Substitutions in an antibody Fv against a DUF7673 protein

The target, a DUF7673 domain-containing protein from Hyphomicrobiales: MDETTRAAFERLLTIARSDTGQSRRVADFILAWWNAMDLGGFDIADLFAVDEAIARDMATVFAYVASRPVAEYPEAYRTEIEDVIQQWRPDVWAKATEAV

The starting Fv: VH: EVQLVESGGGLVQPDGSLRLSCAVSGYKGSVETFWNWIRQTPGKGLEWVASVDDDDNTSYNPSVKGRITISRDGSKNTFYLQMNSLRAEDTAVYYCAKLVSTVIGPAITVWGQGTLVTVSS VL: DIQLTQSPSSLSASVGDRVTITCRASKSPSDYPYNDANWYQQKPGRAPKLLIYATSKLQSGVPSRFSGSGSGTDFTLTISSLQPEDFATYYCQQEYDYRITFGQGTKVEIK

Predicted complex (target, then binder):
């Protein structure tokens, strides 16, 4: 992951870990990359419902993902992403911890 | 809680056939689950053999492809391992095992106690 | 596809010792977000039991002296203060592309 994409992703991750209306939409974007099957997809129309800087950071990250020749995931941020899951998908997280 | 009990092990001749059963109790399908057969020998340790999920999708270790079939009964409380054309290297303790796949990641959470299959030489 | 190699294959240690077991994958399953190792304990005559999942998470009921770490192709199980009941064989395990792979095992003997 190049520095520009890493910086954009880290800004998005910080926003997703806060508790605003935009934070939920940013969380949806991050979790759609991580595991859309279990965590849900990202509604593209939400680009109209976030600040322009946030939408540009989403576009930066999406362009990076689109350019990968093989599937790639932000594994270095797993702890932070799990915090996002616990905050924005608490029922999914609870089922996972109960199952193990 | 979920419990798994193997049966059907025993002594079998080379090129013979044997069917193992795993009785499942206490299961309530709340997360993605895979039902597995895993075998163990002193020489190779633990070796995954086959899996079947709750939708009857199957996966096999390439080493057993064509000789071994995993299946479930219609009640979904029992799954099976049909072993044909048995060889000496198939001698092992066979475990059934429950794997769960969740947003935390996959893990084998429950094992049976095992059933011994001996292929005579 | 992916082979897991544990080191050492066996060891002998005293009660109270810190024990470290390593597991190395022949390649990283980079196309899957859950690049983890699970760890199982097996005592003689018994089925394996889950100790560590998701590389570092303790299964319920497992003593806190057990810990897991690692990333990429290298994973570690640590027992911080070995107890007599820890005599067992330990296996690492990965899941990739609907397949399950185990390490060859590490036998831990108490002096």
């Amino acid at each position: 992951m190049d520095e520009t994409t890493r910086a954009a992703f880290e800004r998005l991750l910080t926003i997703a870990r806060s508790d605003t209306g935009q934070s939920r939409r940013v969380a949806d974007f991050i979790l759609a990359w991580w595991n859309a099957m279990d965590l849900g997809g990202f509604d593209i129309a939400d680009l109209f419902a976030v600040d322009e800087a946030i939408a540009r950071d989403m576009a930066t990250v999406f362009a990076y993902v689109a350019s990968r020749p093989v599937a790639e995931y932000p594994e270095a941020y797993r702890t932070e992403i799990e915090d996002v899951i616990q905050q924005w998908r608490p029922d999914v997280w609870a089922k996972a911890t109960e199952a193990v | 809680e979920v419990q798994l009990v193997e049966s059907g092990g025993g002594l079998v001749q080379p090129d013979g056939s044997l069917r193992l059963s795993c009785a499942v109790s206490g299961y309530k399908g709340s997360v993605e689950t895979f039902w597995n057969w895993i075998r163990q020998t002193p020489g190779k340790g633990l070796e995954w053999v086959a899996s079947v999920d709750d939708d009857d999708n199957t996966s096999y270790n390439p080493s057993v492809k064509g000789r071994i079939t995993i299946s479930r009964d219609g009640s979904k409380n029992t799954f099976y391992l049909q072993m044909n054309s048995l060889r000496a290297e198939d001698t092992a303790v066979y475990y059934c095992a429950k794997l769960v796949s969740t947003v935390i990641g996959p893990a084998i959470t429950v094992w049976g106690q095992g059933t011994l299959v001996t292929v005579s030489s | 596809d992916i082979q897991l190699t544990q080191s050492p294959s066996s060891l002998s240690a005293s009660v109270g010792d810190r024990v470290t077991i390593t597991c190395r994958a022949s390649k990283s399953p980079s196309d899957y977000p859950y690049n983890d190792a699970n760890w199982y304990q097996q005592k003689p005559g018994r089925a394996p039991k889950l100790l560590i999942y998701a590389t570092s998470k303790l299964q319920s009921g497992v003593p806190s002296r057990f810990s897991g770490s690692g990333s990429g192709t290298d994973f570690t199980l640590t027992i911080s203060s070995l107890q007599p009941e820890d005599f067992a064989t330990y296996y690492c395990q990965q899941e990739y592309d609907y397949r399950i792979t185990f390490g060859q095992g590490t036998k831990v003997e108490i002096k």

Residues are numbered sequentially along each chain. All structures and binding outcomes here come from computation, not from experiment.

The site is mostly helical. In CDR-H3, heavy T102, V103 and I104 lie against a largely nonpolar patch that includes target L39, V92, W93 and A96. Light P33 and Y34 meet target W34, while light D36 and K57 pair with target R78 and E82. Heavy T109, light Y53 and light Q59 gather around target V100. The starting Fv is the current lead until a variant outperforms it.

Trial 1. Light S30G/Y32R/D36E changes two residues that skim the loop around target Y73, plus the partner of target R78. Predicted affinity falls. Light E36 keeps the salt bridge and light R32 adds one to target E75, but each also lands near a like charge, which may cancel the benefit. Light P33 loses its packing, and heavy I104 its backbone hydrogen bond to target R78.

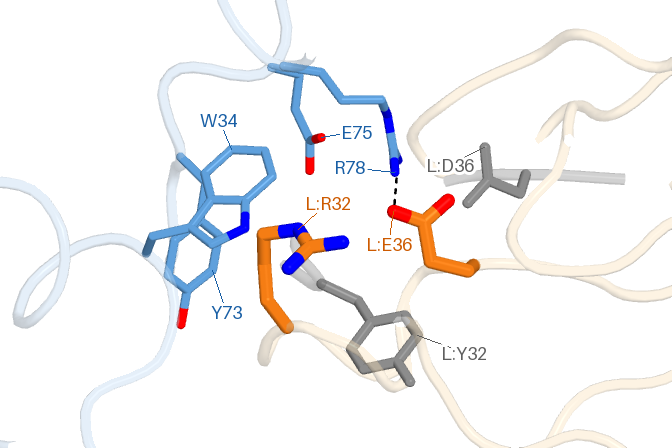
Light Y32R/D36E, with old side chains in gray, new ones in orange, and target W34, Y73, E75 and R78 in blue. Here and below, any dashes link polar atoms that lie close in one sampled model; only those that persist from model to model count as bonds in the text.

Trial 2. Heavy V103A trims a valine that rests against target D38, L39 and V92. The variant is a far poorer predicted binder. Alanine reaches only target D38, suggesting that the nonpolar contacts with the other two are an important anchor.

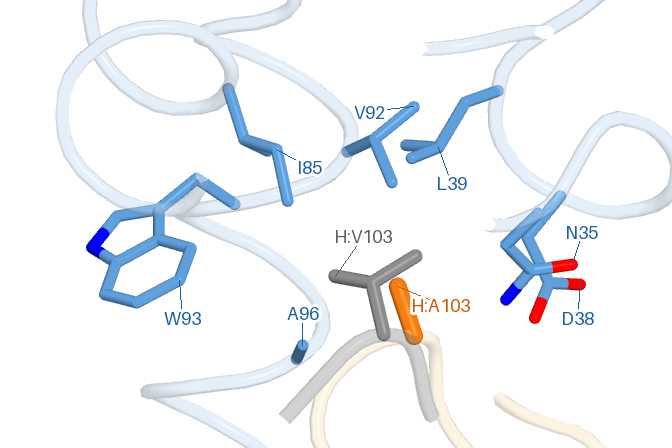
Heavy V103A among target D38, L39 and V92.

Trial 3. Light S30A removes the hydroxyl from a serine that grazes target A71, E72 and Y73. Predicted affinity is essentially unchanged, and serine stays. Alanine makes no lasting contact, so this hydroxyl probably contributes little.

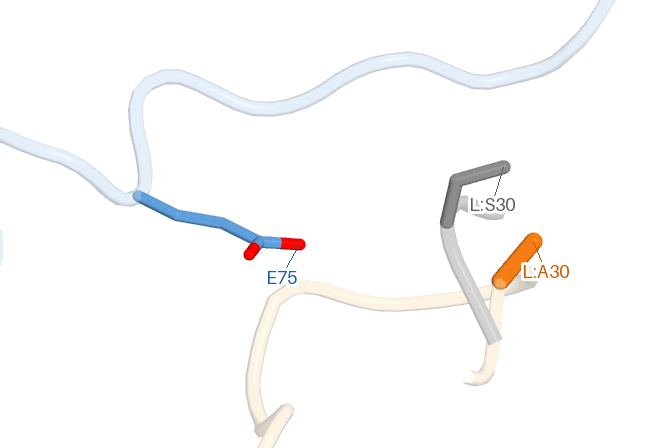
Light S30A, shown with target E75.

Trial 4. Heavy I104R joins light Y32F/Y53P. The isoleucine sits against target W93, A96 and T97; light Y32 brushes target Y73 and E75, and light Y53 touches target V100. Predicted affinity falls sharply. The variant cannot be placed reliably, so its contacts are unknown. A charge on a nonpolar patch and a proline in the framework are both plausible causes.

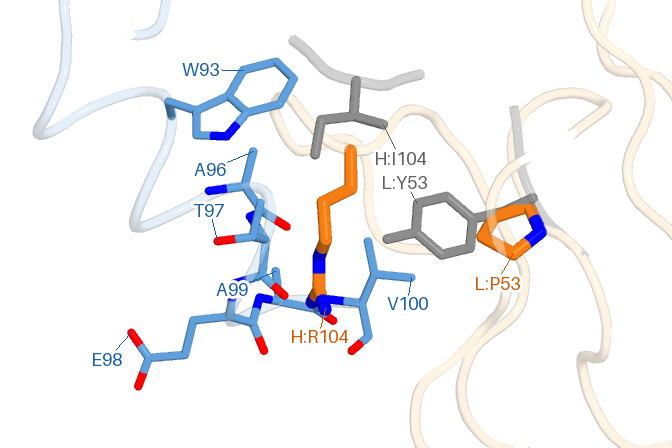
Heavy I104R and light Y53P laid onto the current lead's pose, with target W93, A96 and V100.

Trial 5. Heavy I104L and light S30T/Q59K alter the residues facing target W93, Y73 and V100, respectively. The combination is predicted to strengthen binding and becomes the current lead. Leucine retains the isoleucine's contacts, threonine remains peripheral, and lysine adds a hydrogen bond to the backbone of target V100. That bond may help, although no substitution is tested alone.

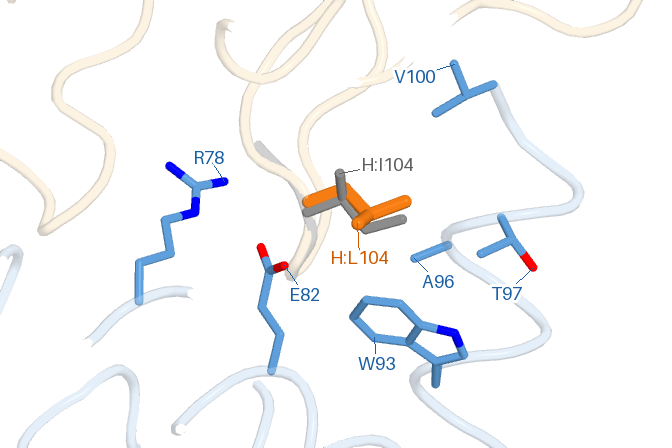
Heavy I104L beside target R78, W93, A96 and T97.

Trial 6. Heavy L104V shortens the side chain on target W93, while light Y34I/Y53K replaces one tyrosine touching target W34, N35 and R78 and another touching target V100. The result is far inferior by the score. No dependable bound structure emerges; shrinking the leucine and removing two rings may sacrifice too much packing.

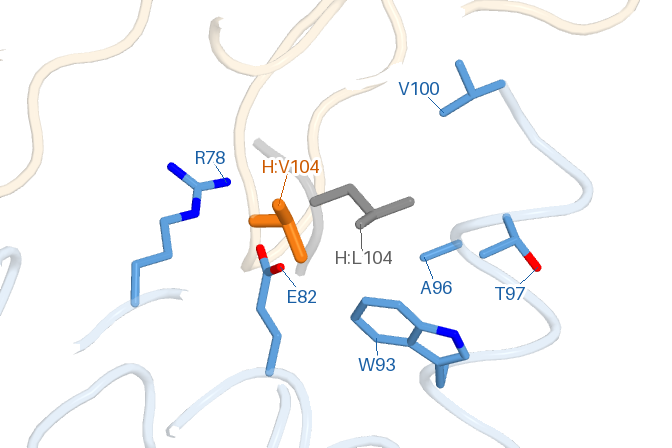
Heavy L104V superimposed on the current lead's pose, near target W93, A96 and T97.

Trial 7. Light Y34W/K57R/K59L changes a hydrogen-bond partner of target N35, the salt-bridge partner of target E82, and the lysine on target V100. Predicted affinity is lower. Packing and the salt bridge survive, and arginine reaches target W93, but the hydrogen bonds to target N35 and V100 disappear, as does that from heavy L104 to target R78. Packing apparently cannot make up for these polar links.

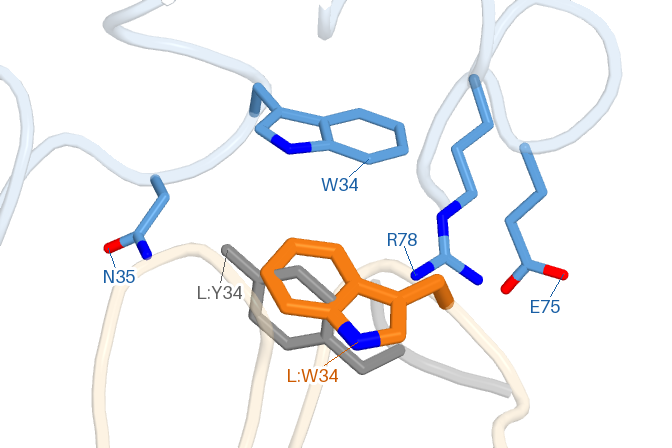
Light Y34W with target W34, N35 and R78.

Trial 8. Light Y53R replaces the framework tyrosine against target V100. It is predicted to weaken binding. Arginine still touches that valine, but heavy T109 and light K59 stop packing there, and light K57 loses its salt bridge. The ring may help organize its neighbors.

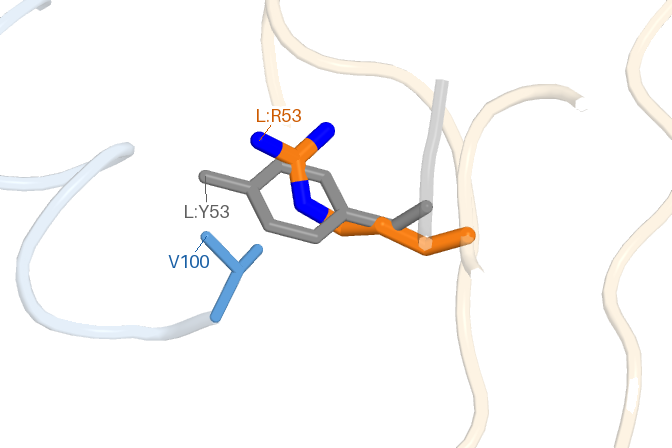
Light Y53R next to target V100.

Trial 9. Heavy T102N puts an amide where threonine contacts target A96. Predicted affinity falls steeply. Asparagine keeps the contact and even adds a hydrogen bond to that residue's backbone, yet heavy V31 loses target K95 and light P33 loses target W34. The longer side chain may shift the fit, though the contacts do not fully explain so large a drop.

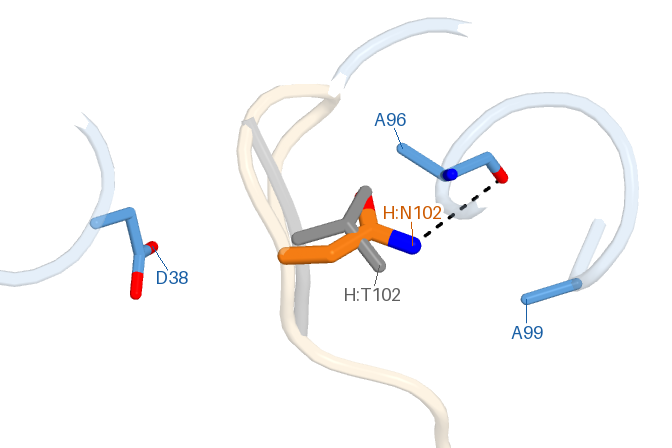
Heavy T102N near target D38, A96 and A99.

Trial 10. Heavy V103W enlarges the residue on target D38, L39 and V92. This is a poorer predicted binder. Tryptophan additionally reaches target I85, W93 and A96, but the hydrogen bonds from heavy L104 and light Y34 are lost, and light K57 sits near the like charge of target R78. Its bulk probably displaces the surrounding interface.

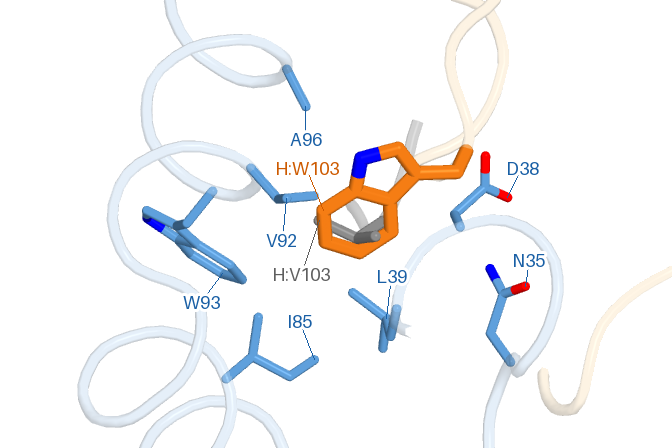
Heavy V103W among target L39, I85, V92 and W93.

Trial 11. Heavy T102S takes a methyl group from the threonine on target A96. Predicted affinity holds about level, and threonine is retained. Serine preserves the contact, and light Y34 gains a hydrogen bond to target W34. The methyl appears dispensable.

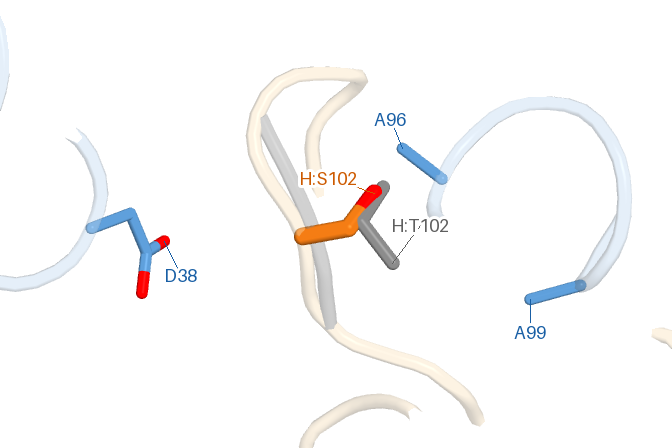
Heavy T102S near target D38, A96 and A99.

Trial 12. Light Y32M/P33V/Y34E rewrites the stretch of CDR-L1 that meets target W34, N35, Y73 and R78. The variant is inferior by the score. Methionine only skims the surface, valine makes no steady contact, and glutamate pairs with target R78 but lies near target E75. Heavy L104 also loses its hydrogen bond. Lost ring packing on target W34 may be part of the cost.

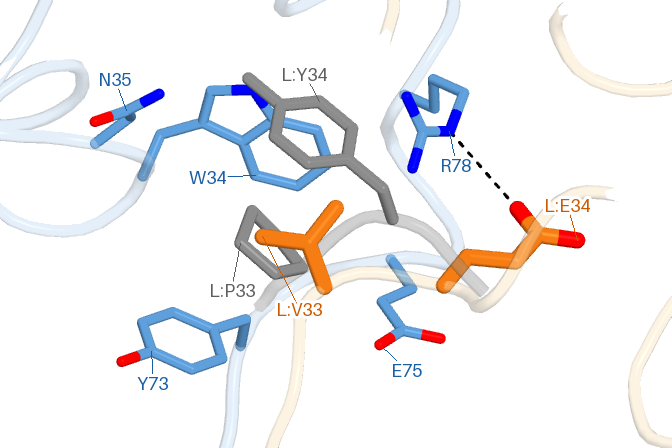
Light P33V/Y34E facing target W34, Y73, E75 and R78.

Trial 13. Light Y32S shrinks a tyrosine in glancing contact with target Y73 and E75. Predicted affinity rises, making this the current lead. Serine brushes the same two residues, so the contacts leave the gain unexplained.

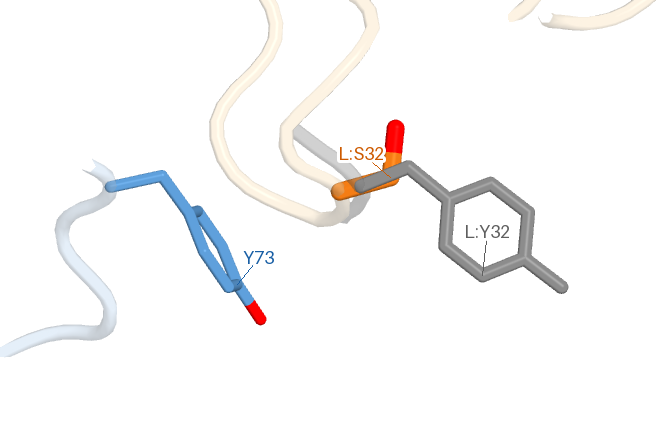
Light Y32S beside target Y73.

Trial 14. Light D36Q puts a neutral amide in place of the aspartate that forms a salt bridge with target R78. The variant is a better predicted binder and is carried forward. Glutamine hydrogen-bonds to the same arginine. It may be less costly to bury than a charge, or more comfortable near the acidic target E75.

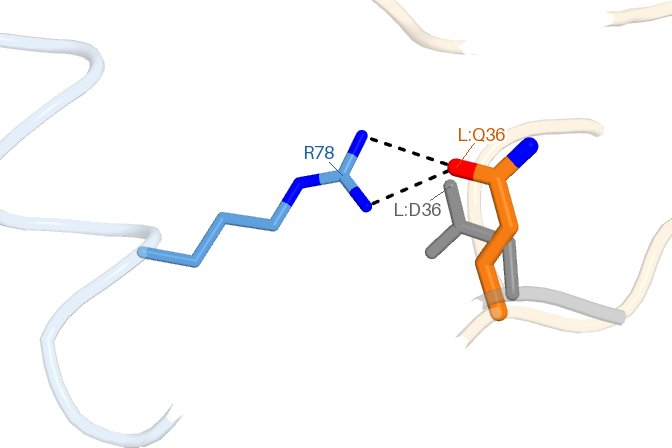
Light D36Q with target R78.

Trial 15. Heavy T109Y and light Y53V/A54Y change two residues against target V100 and an alanine that just reaches target R78. Predicted affinity is much lower. The complex is too uncertain to read contacts from; two new rings may crowd the site while the original one is missing.

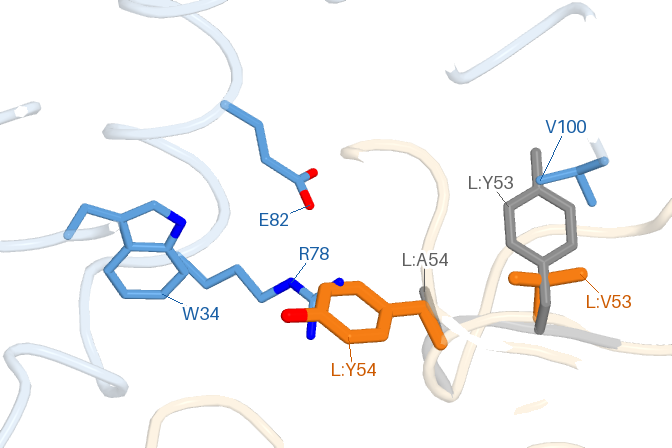
Light Y53V/A54Y overlaid on the current lead's pose, with target R78, E82 and V100.

The best design comes from trial 14 and carries heavy I104L with light S30T/Y32S/D36Q/Q59K. It is a far better predicted binder than the starting Fv, and its interface is modelled with confidence.

Its sequence: VH: EVQLVESGGGLVQPDGSLRLSCAVSGYKGSVETFWNWIRQTPGKGLEWVASVDDDDNTSYNPSVKGRITISRDGSKNTFYLQMNSLRAEDTAVYYCAKLVSTVLGPAITVWGQGTLVTVSS VL: DIQLTQSPSSLSASVGDRVTITCRASKSPTDSPYNQANWYQQKPGRAPKLLIYATSKLKSGVPSRFSGSGSGTDFTLTISSLQPEDFATYYCQQEYDYRITFGQGTKVEIK

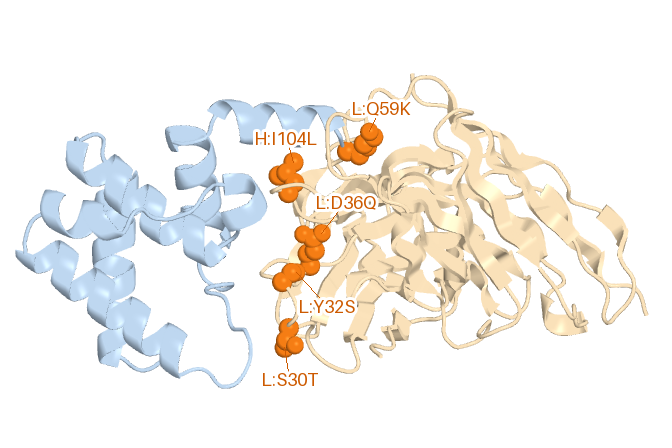
The final complex, with the target in pale blue, the binder in pale orange, and substituted side chains as orange spheres.

Against this target, the predictions favor medium-sized aliphatic side chains in CDR-H3: valine at heavy 103 against target L39, I85 and V92, and leucine at heavy 104 against target W93 and A96, with its backbone bonded to target R78. Heavy 102 suits a small threonine or serine. Light P33 and Y34 cover target W34, and the tyrosine also bonds to target N35. Heavy T109, light Y53 and light K59 enclose target V100. A neutral glutamine at light 36 suits target R78, lysine at light 57 pairs with target E82, and serine is preferred to tyrosine at the peripheral light 32.

The predictions disfavor alanine or tryptophan at heavy 103, asparagine at heavy 102, and arginine at light 53. Combinations that replace light Y34 or Y53, or add charges near target E75 and R78, also fare poorly. A new contact seems to be worth little if it costs the packing and hydrogen bonds already in place.